# Nanobody interface review: a NIPSNAP domain-containing protein

The target is a NIPSNAP domain-containing protein from a Deltaproteobacteria bacterium.

Target sequence: MIFIAFASFPQAHLKEAATAFLSLKTLPPSIQRRGPYFKIEEGSEIEIITFYEFSADYNDKAKKFLESRYKSFADVPNFSVRIEPRMDMQEALLKLQIKQQ

Starting nanobody, numbered sequentially rather than by an antibody scheme: QVQLQESGGGLVQPGGSLRLSCSASGSISSVKQSGWYRQALGKQRELVANIFGSGRTYYIDSVKGRFTISRDNAKNMVYLQMNSLKPEDTAVYFCNAVILRPGSSYSTIKYWGQGTQVTVSS

This is the structural model for those sequences.
């Protein structure tokens, strides 16, 4: 199981966002992070993608942890985040085979 | 879906006042933040004022004491009262809202209005 966090905020508020990031609690060992990965273009907001991997039985706990983690950004002007689940190829193949039954 | 519509822009003399309004319509769950941005000709869009879910406000230094952001949650309205207007305040003003996605305690969507022109003539 994987959650993808899509975050964005105005470039002018990078200092506020960085301060919030430095205040984050350490991720539990059950969640492996890849990134953050940044998209920075003139005249655009900063866009960030972060990947969080964990075992499927940790799904509800991982979701609650990540939601709490991103609350640290509540006072960053115009900050927004969307957290979306994705399955890996093995999980996707299993789901498609269930439909055949 | 949410749509934002600004109103109240126009032409004023230096020292004058304007009140901008931002109306939100559609399926509105929980507004986490609302703000006003402005873009002057040849410049990047900049934040002017923001109001957070707690009711706390933020202003850039150039407008402090002159501009006041407020909201009416019952009407889904956000306002910007602009007093002591200066030629440097001339810009297109955009309202913005960060709104909670249904069924989430954290995931949000950003919405922008189309903009309203404010012109402060010398």
């Amino acid at each position: 199981m994987i959650f993808i966090a899509f975050a964005s905020f105005p470039q002018a508020h990078l200092k506020e966002a960085a301060t919030a990031f430095l205040s984050l609690k350490t991720l539990p060992p059950s969640i492996q992070r890849r990134g953050p990965y940044f998209k920075i273009e003139e005249g655009s907001e900063i866009e960030i993608i972060t990947f969080y991997e964990f075992s499927a039985d940790y799904n509800d706990k991982a979701k609650k942890f990540l939601e709490s983690r991103y609350k640290s950004f509540a006072d960053v002007p115009n900050f927004s985040v969307r957290i979306e689940p994705r399955m890996d190829m093995q999980e996707a193949l299993l789901k498609l085979q269930i439909k055949q039954q | 879906q949410v749509q934002l519509q600004e109103s109240g822009g126009g032409l004023v003399q230096p020292g004058g006042s304007l009140r901008l309004s931002c109306s939100a319509s559609g399926s509105i769950s929980s507004v986490k933040q609302s703000g006003w941005y402005r873009q002057a000709l040849g410049k990047q869009r900049e934040l002017v004022a923001n109001i957070f879910g707690s009711g706390r406000t933020y202003y850039i230094d150039s407008v402090k004491g002159r501009f006041t952001i407020s909201r009416d949650n019952a009407k889904n309205m956000v306002y910007l009262q602009m007093n002591s207007l200066k030629p440097e305040d001339t810009a297109v003003y955009f309202c913005n809202a960060v709104i909670l996605r249904p069924g989430s305690s954290y995931s949000t969507i950003k919405y922008w209005g189309q903009g309203t022109q404010v012109t402060v003539s010398s």

All structures and outcomes here are computed predictions, with no binding measurements behind them.

## CDR2 and the CDR3 strand

The first variant makes two nanobody mutations, Phe52Lys in CDR2 and Asn96His in CDR3. Phe52 rests against target Asp75 and Pro77, while Asn96 hydrogen-bonds to target Asn78. The variant is inferior to the starting design by the score. It cannot be placed reliably on the target, so its contacts are unknown. A histidine ring may fit poorly beside Asn78, but either mutation could be responsible.

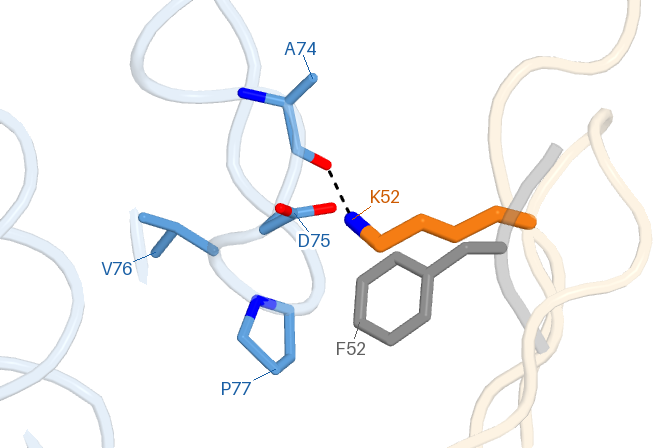
Phe52Lys near target Asp75 and Pro77, with the old side chain in gray, the new one in orange and target residues in blue. Throughout, dashed lines are the polar contacts of just the one model drawn; a bond that most other predictions lack is treated as absent in the text.

Val98Gln, Thr108Leu and Lys110Tyr all alter CDR3. Val98 touches target Asn78 and Ser80, and Thr108 hydrogen-bonds to target Ser80 and Val81. Lys110 bonds to target Ser8 and Asn78 and forms a salt bridge with Glu45. The result is a predicted loss, with no dependable binding geometry. Removing both a hydroxyl and a positive charge plausibly leaves this polar surface short of partners.

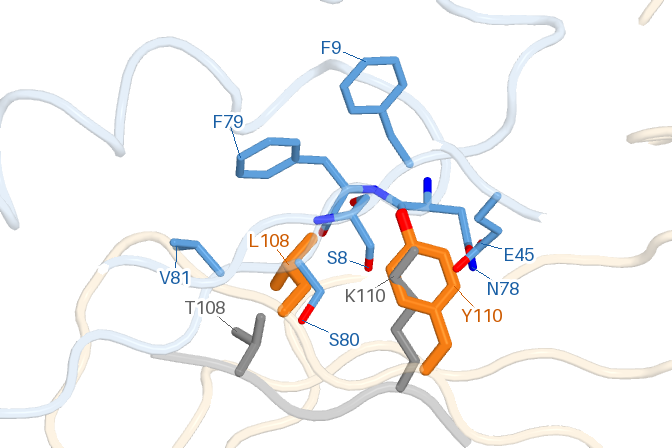
Lys110Tyr and Thr108Leu, overlaid on the earlier design's pose, with target Ser8, Glu45, Asn78, Ser80 and Val81.

Gln33Tyr in CDR1 comes with Val98Tyr and Thr108Ser. Gln33 hydrogen-bonds to the target backbone at Val76 and Asn78, while Val98 and Thr108 both meet target Ser80. This combination is inferior by the score, so the starting design stays. The variant's placement is uncertain, and one possible reason is that the added aromatic rings crowd the target loop around Asn78.

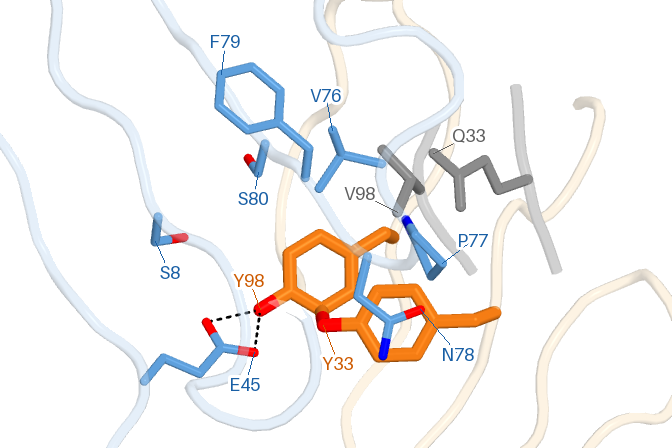
Val98Tyr and Gln33Tyr beside the target segment from Val76 to Ser80.

The next variant combines Val98Ile, Tyr106Phe and Thr108Asp. Val98 and Thr108 line the target stretch from Asn78 to Val81. Tyr106 lies against target Glu67, Tyr70 and Lys71 and hydrogen-bonds to the Tyr70 backbone. The outcome is a predicted gain, and all three mutations carry forward.

Ile98 keeps valine's partners, and Asp108 retains the backbone pairing with target Val81, though not the hydrogen bonding to Ser80. Phe106 now contacts target Lys63, Glu67 and Ile83. Without its hydroxyl, the ring may settle more easily between helix and strand, although this variant cannot assign it the credit.

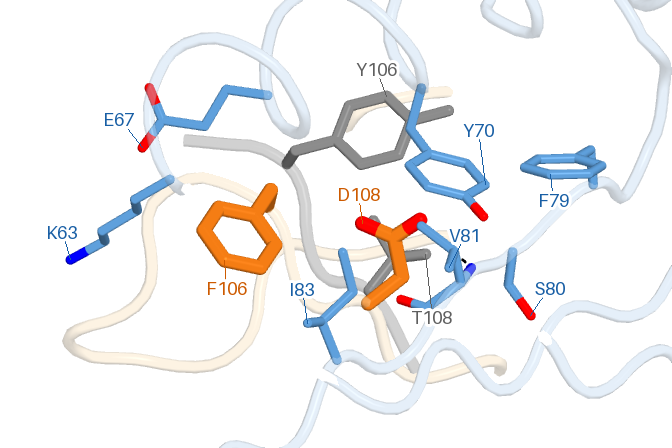
Tyr106Phe and Thr108Asp with target Lys63, Glu67, Tyr70, Ser80, Val81 and Ile83.

Phe52His, made alone, replaces the CDR2 ring that now lies over target Asp75, Val76 and Pro77. It is superior by the score and becomes the best design so far.

His52 has no lasting target contact, but the interface shifts elsewhere. Binder Gln33 trades its bond to the target's Val76 backbone for one to Phe79. Framework residues Tyr37 and Gln44 gain hydrogen bonds to target Glu45 and Glu42, respectively. Giving up the phenylalanine contact may let the nanobody seat itself better overall.

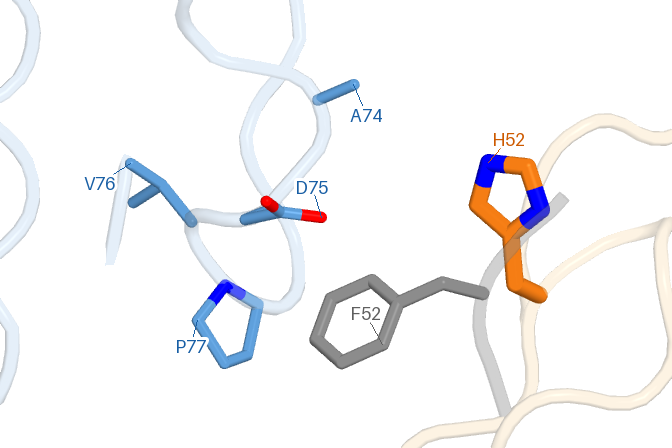
Phe52His next to target Ala74, Asp75, Val76 and Pro77.

## Around target Asn78 and Ser80

Gln33Ser and Ile98Val shorten two side chains. Gln33 reaches the backbone of target Asn78 and Phe79, and Ile98 covers target Asn78 and Ser80. A large predicted loss follows. Ser33 bonds only to Asn78, Val98 touches only Ser80, and binder Leu47 and Asn50 also lose interactions with Asn78. The shorter pair probably lacks the reach to hold this loop in the same way.

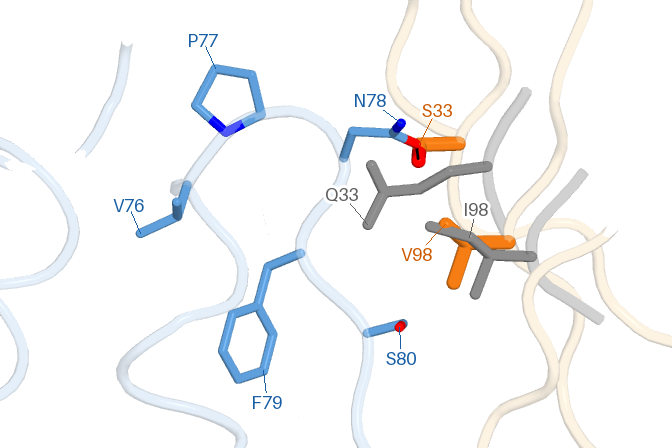
Ile98Val and Gln33Ser around target Pro77, Asn78, Phe79 and Ser80.

Lys110Tyr is now tried by itself. The CDR3 lysine hydrogen-bonds to target Ser8 and Asn78 and pairs with the charge of Glu45. By the score, the variant is far inferior to the best design so far, and no trustworthy pose emerges. The likely explanation is that a rigid, neutral ring cannot replace a flexible chain whose charged tip serves all these partners.

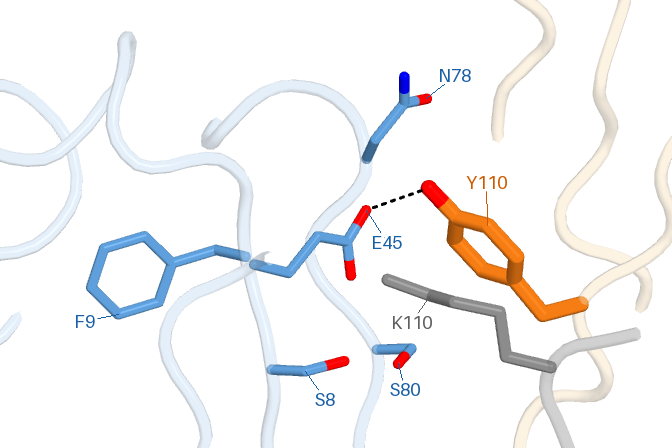
Lys110Tyr among target Ser8, Glu45, Asn78 and Ser80.

Ile98Thr and Phe106His make CDR3 more polar. Ile98 sits against target Asn78 and Ser80, and Phe106 against target Lys63, Leu66, Glu67 and Ile83. The predicted loss is large, and the arrangement of the complex is unresolved. Both sites may prefer nonpolar bulk, particularly the patch formed by Leu66 and Ile83, but the two effects cannot be separated.

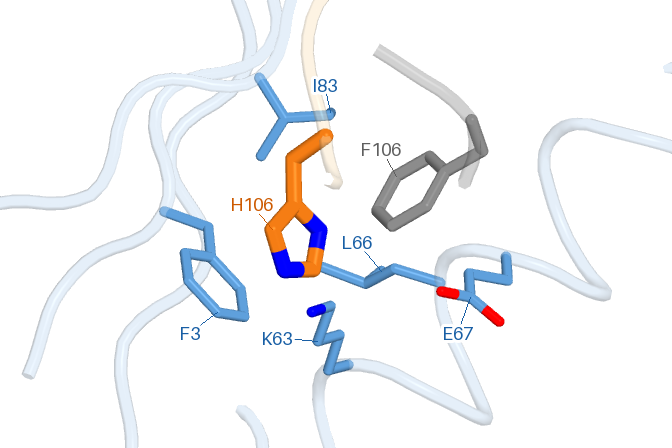
Phe106His, overlaid on the earlier design's pose, with target Lys63, Leu66, Glu67 and Ile83.

## The flanks at target Arg82 and His13

Arg101Glu reverses a CDR3 charge and is paired with Ile109Thr. Arg101 bonds to the backbone of target Ile83 and forms a salt bridge with Glu84, whereas Ile109 has no consistent partner. The pair brings a predicted gain and is kept.

Glu101 leans against target Arg82, Thr109 grazes target Ser80 and Arg82, and binder Asp108 gains a hydrogen bond to Ser80. An acidic side chain may suit the neighborhood of Arg82 better than another arginine, though no salt bridge appears and Thr109 may contribute too.

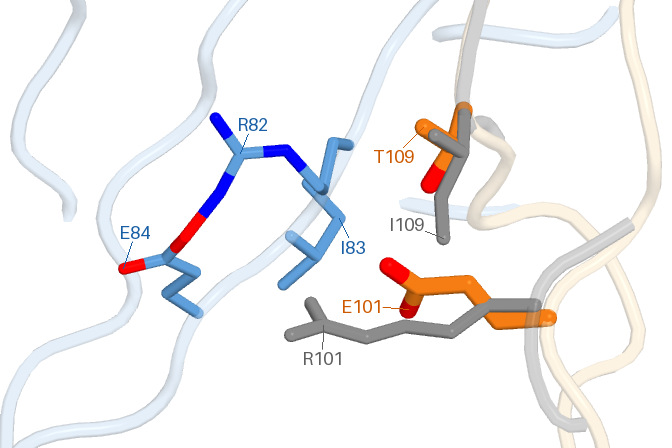
Arg101Glu and Ile109Thr beside target Arg82, Ile83 and Glu84.

Tyr58Asn changes a CDR2 residue that hydrogen-bonds to target His13 and lies against both His13 and Pro77. This single mutation is far inferior by the score. Asn58 makes no persistent contact, and binder Gln33 and Asn50 lose hydrogen bonds to target Phe79 and Asn78, respectively. The tyrosine seems to brace the wider interface across a gap that asparagine cannot span.

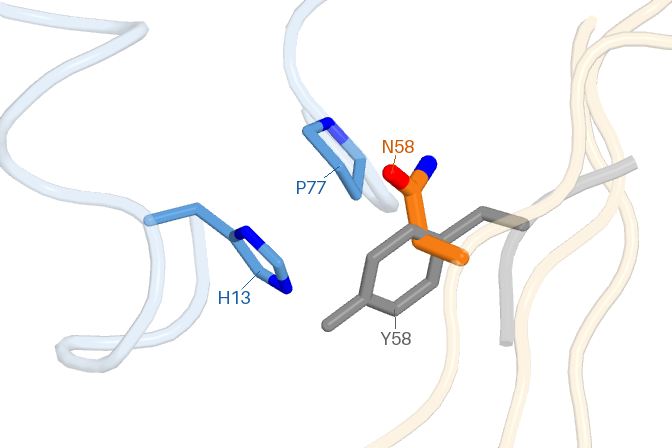
Tyr58Asn with target His13 and Pro77.

## CDR1 and the base of CDR3

Ser34Asp in CDR1 joins Thr109Phe and Lys110Gln. Ser34 only brushes target Asn78, Thr109 grazes target Ser80 and Arg82, and Lys110 engages target Ser8, Glu45, Asn78 and Ser80. Together they give a large predicted loss. Asp34 finds no stable partner, Phe109 meets Arg82, and Gln110 keeps only a hydrogen bond to Ser8. Loss of the lysine's charge is a plausible cause, though it is not isolated here.

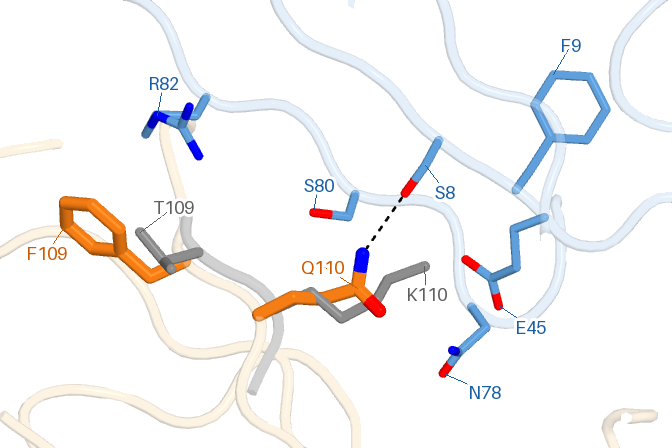
Lys110Gln and Thr109Phe with target Ser8, Glu45, Asn78, Ser80 and Arg82.

Ser107Tyr and Lys110Arg enlarge two CDR3 residues. Ser107 touches target Ile83 and bonds to its backbone, while Lys110 links target Ser8, Glu45 and Asn78. The variant is far inferior by the score and has no well-defined position on the target. Keeping the positive charge is not enough in this pairing. Arginine's broader tip may fit badly, or Tyr107 may obstruct the approach to the strand.

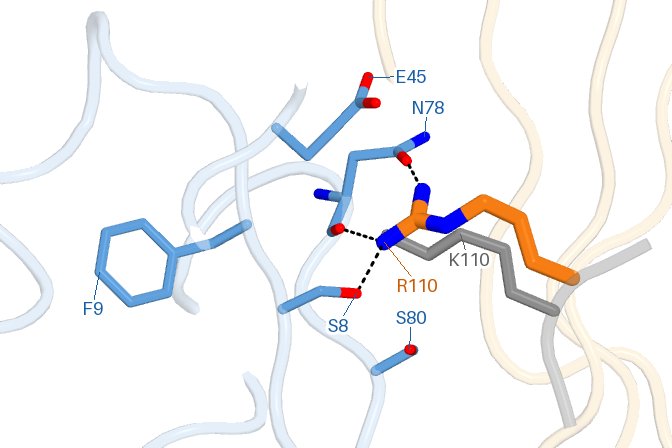
Lys110Arg near target Ser8, Phe9, Glu45 and Asn78.

Gln33Trp and Gly35Leu add bulk to CDR1. Gln33 bonds to the backbone of target Asn78 and Phe79, and Gly35 is just within reach of Asn78. The outcome is a large predicted loss, without a reliable pose to inspect. The larger side chains may fill space that the target loop needs, while also removing glutamine's amide.

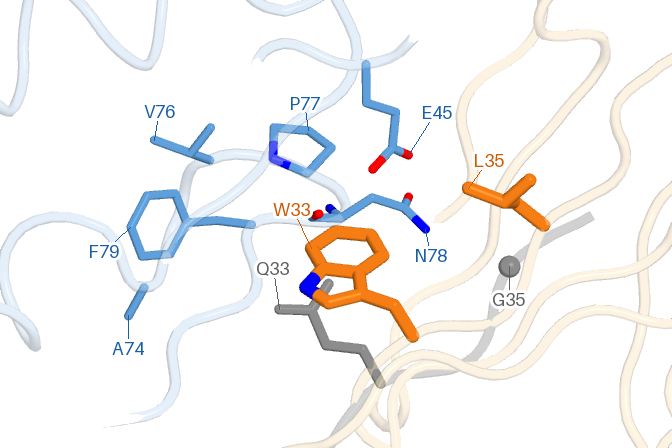
Gln33Trp and Gly35Leu with target Glu45, Pro77, Asn78 and Phe79.

Tyr58Val and Ile98Gln alter the ring against target His13 and Pro77 and the branched chain against target Asn78 and Ser80. By the score this variant is far inferior, and its docking is uncertain. That agrees with the earlier cost of replacing Tyr58 alone, so it says little about Gln98 independently.

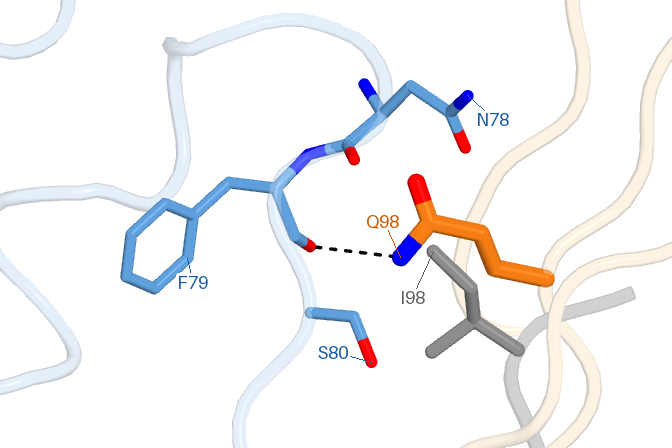
Ile98Gln beside target Asn78, Phe79 and Ser80.

Gln33Thr, Gly35His and Lys110Tyr change residues that converge on target Asn78: Gln33 and Lys110 through hydrogen bonds, and Gly35 through a glancing contact. The predicted loss is large, and the model settles on no convincing complex. Lys110Tyr had a similar effect alone and may be sufficient to explain this one.

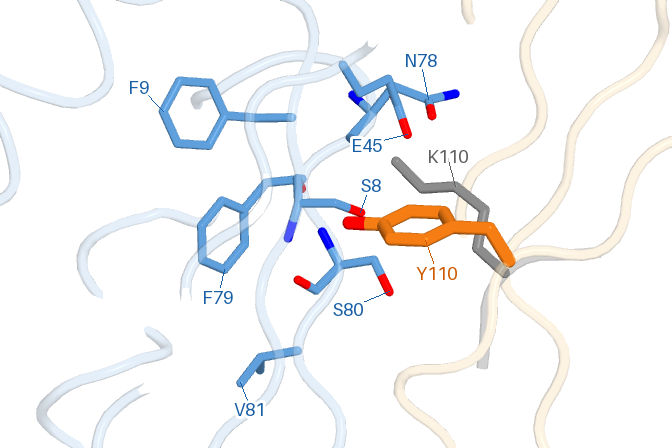
Lys110Tyr, overlaid on the earlier design's pose, with target Ser8, Glu45 and Asn78 through Val81.

## CDR3 along the target's strand and helix

Glu101Asp shortens the side chain resting on target Arg82, and Asp108Thr restores the starting residue where aspartate bonds to target Ser80 and Val81. The variant is superior by the score and becomes the best design so far.

Asp101 only skims Arg82, while Thr108 keeps the Val81 backbone bonding without the Ser80 contacts. These contacts do not explain the gain. Position 108 has now changed in both directions within improved variants, so neither residue is established as preferable.

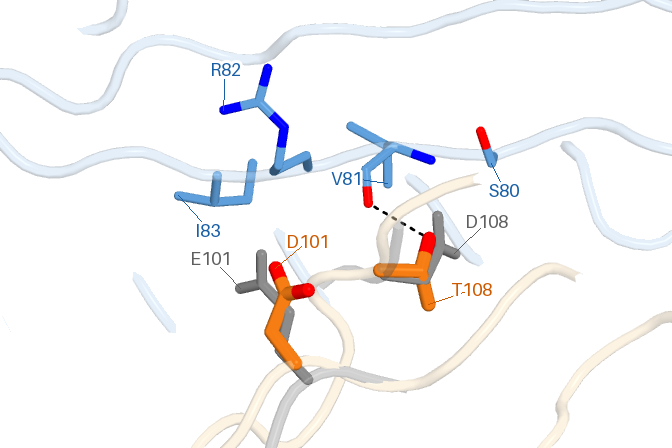
Asp108Thr and Glu101Asp along target Ser80, Val81, Arg82 and Ile83.

Gln33Ile and Thr109Asp replace the amide bonded to the target's Asn78 and Phe79 backbone and a threonine in faint contact with target Arg82. The result is a large predicted loss. Asp109 forms a salt bridge with Arg82, but Ile33 merely touches Asn78, and binder Lys110 loses a hydrogen bond to that residue. The new charge pair apparently cannot offset the disturbed bonding around the loop.

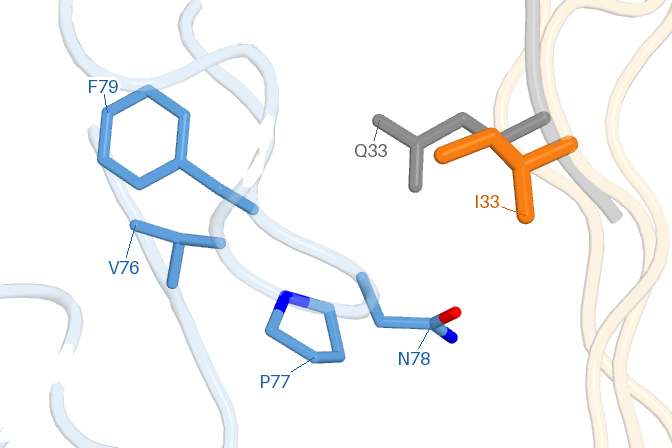
Gln33Ile beside target Val76, Pro77, Asn78 and Phe79.

Phe106Tyr returns a hydroxyl to the ring that contacts target Leu66, Glu67 and Ile83. It is inferior by the score. Tyr106 keeps Glu67 and Ile83 but loses Leu66 and makes no hydrogen bond to the target. This isolated comparison favors phenylalanine, probably because the hydroxyl gains nothing in a partly nonpolar site.

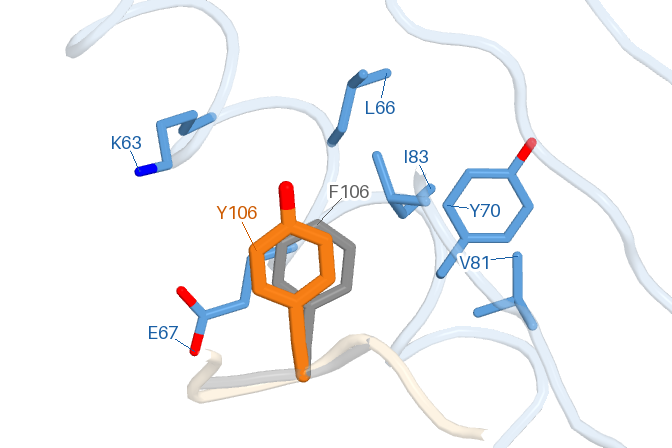
Phe106Tyr with target Leu66, Glu67, Tyr70 and Ile83.

Thr108Tyr places an aromatic side chain where threonine bonds to the backbone of target Val81. The change is a predicted loss, so threonine stays. Tyr108 pairs its backbone with target Val81 and Arg82, but binder Ser105 loses its hydrogen bond to target Glu67. The larger residue may shift CDR3 at the expense of its contact with the helix.

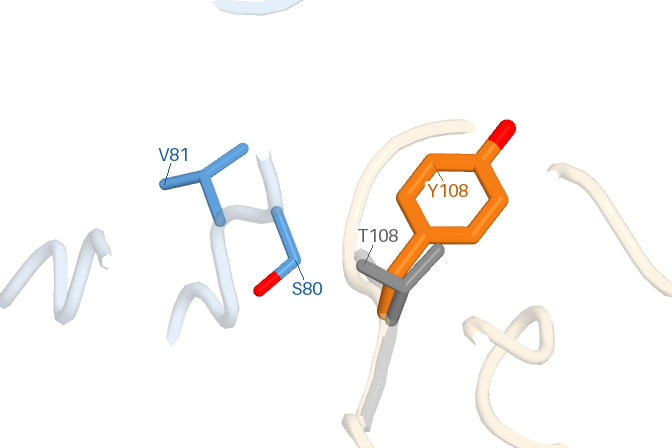
Thr108Tyr next to target Ser80 and Val81.

## The whole interface

The best design overall carries Phe52His, Val98Ile, Arg101Asp, Tyr106Phe and Ile109Thr. It is far superior to the start by the score, and its interface is predicted with confidence.

Final sequence: QVQLQESGGGLVQPGGSLRLSCSASGSISSVKQSGWYRQALGKQRELVANIHGSGRTYYIDSVKGRFTISRDNAKNMVYLQMNSLKPEDTAVYFCNAIILDPGSSFSTTKYWGQGTQVTVSS

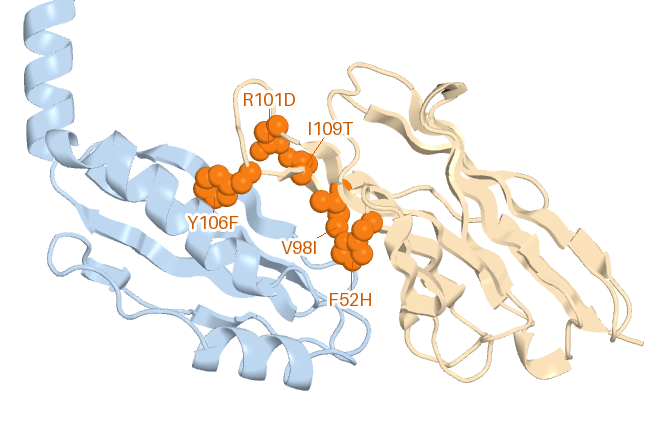
The final complex, with the target in pale blue, the binder in pale orange and side chains that differ from the start as orange spheres.

The predictions favor a binder that surrounds target Asn78 with hydrogen-bonding groups, here Gln33, Tyr37, Asn50, Asn96 and Lys110, backed by nonpolar Leu47 and Ile98. Single mutations support lysine at 110, which also pairs with target Glu45, and tyrosine at 58, against target His13 and Pro77. Glutamine at 33 and isoleucine at 98 look preferred too, although that evidence comes only from combined mutations.

Along CDR3, the predictions favor backbone pairing with target Val81, a compact polar residue such as threonine or aspartate at 108, and phenylalanine at 106 against target Leu66 and Ile83. An acidic residue at 101 and threonine at 109 accompany gains without being tested alone. In CDR2, histidine is favored over phenylalanine at 52 despite making less contact.

The changes to avoid, on these predictions, are replacing binder Lys110, shortening Tyr58, putting bulky residues at 33 and 35, and making 98 or 106 more polar. An added salt bridge at the edge is not expected to make up for lost hydrogen bonds around target Asn78.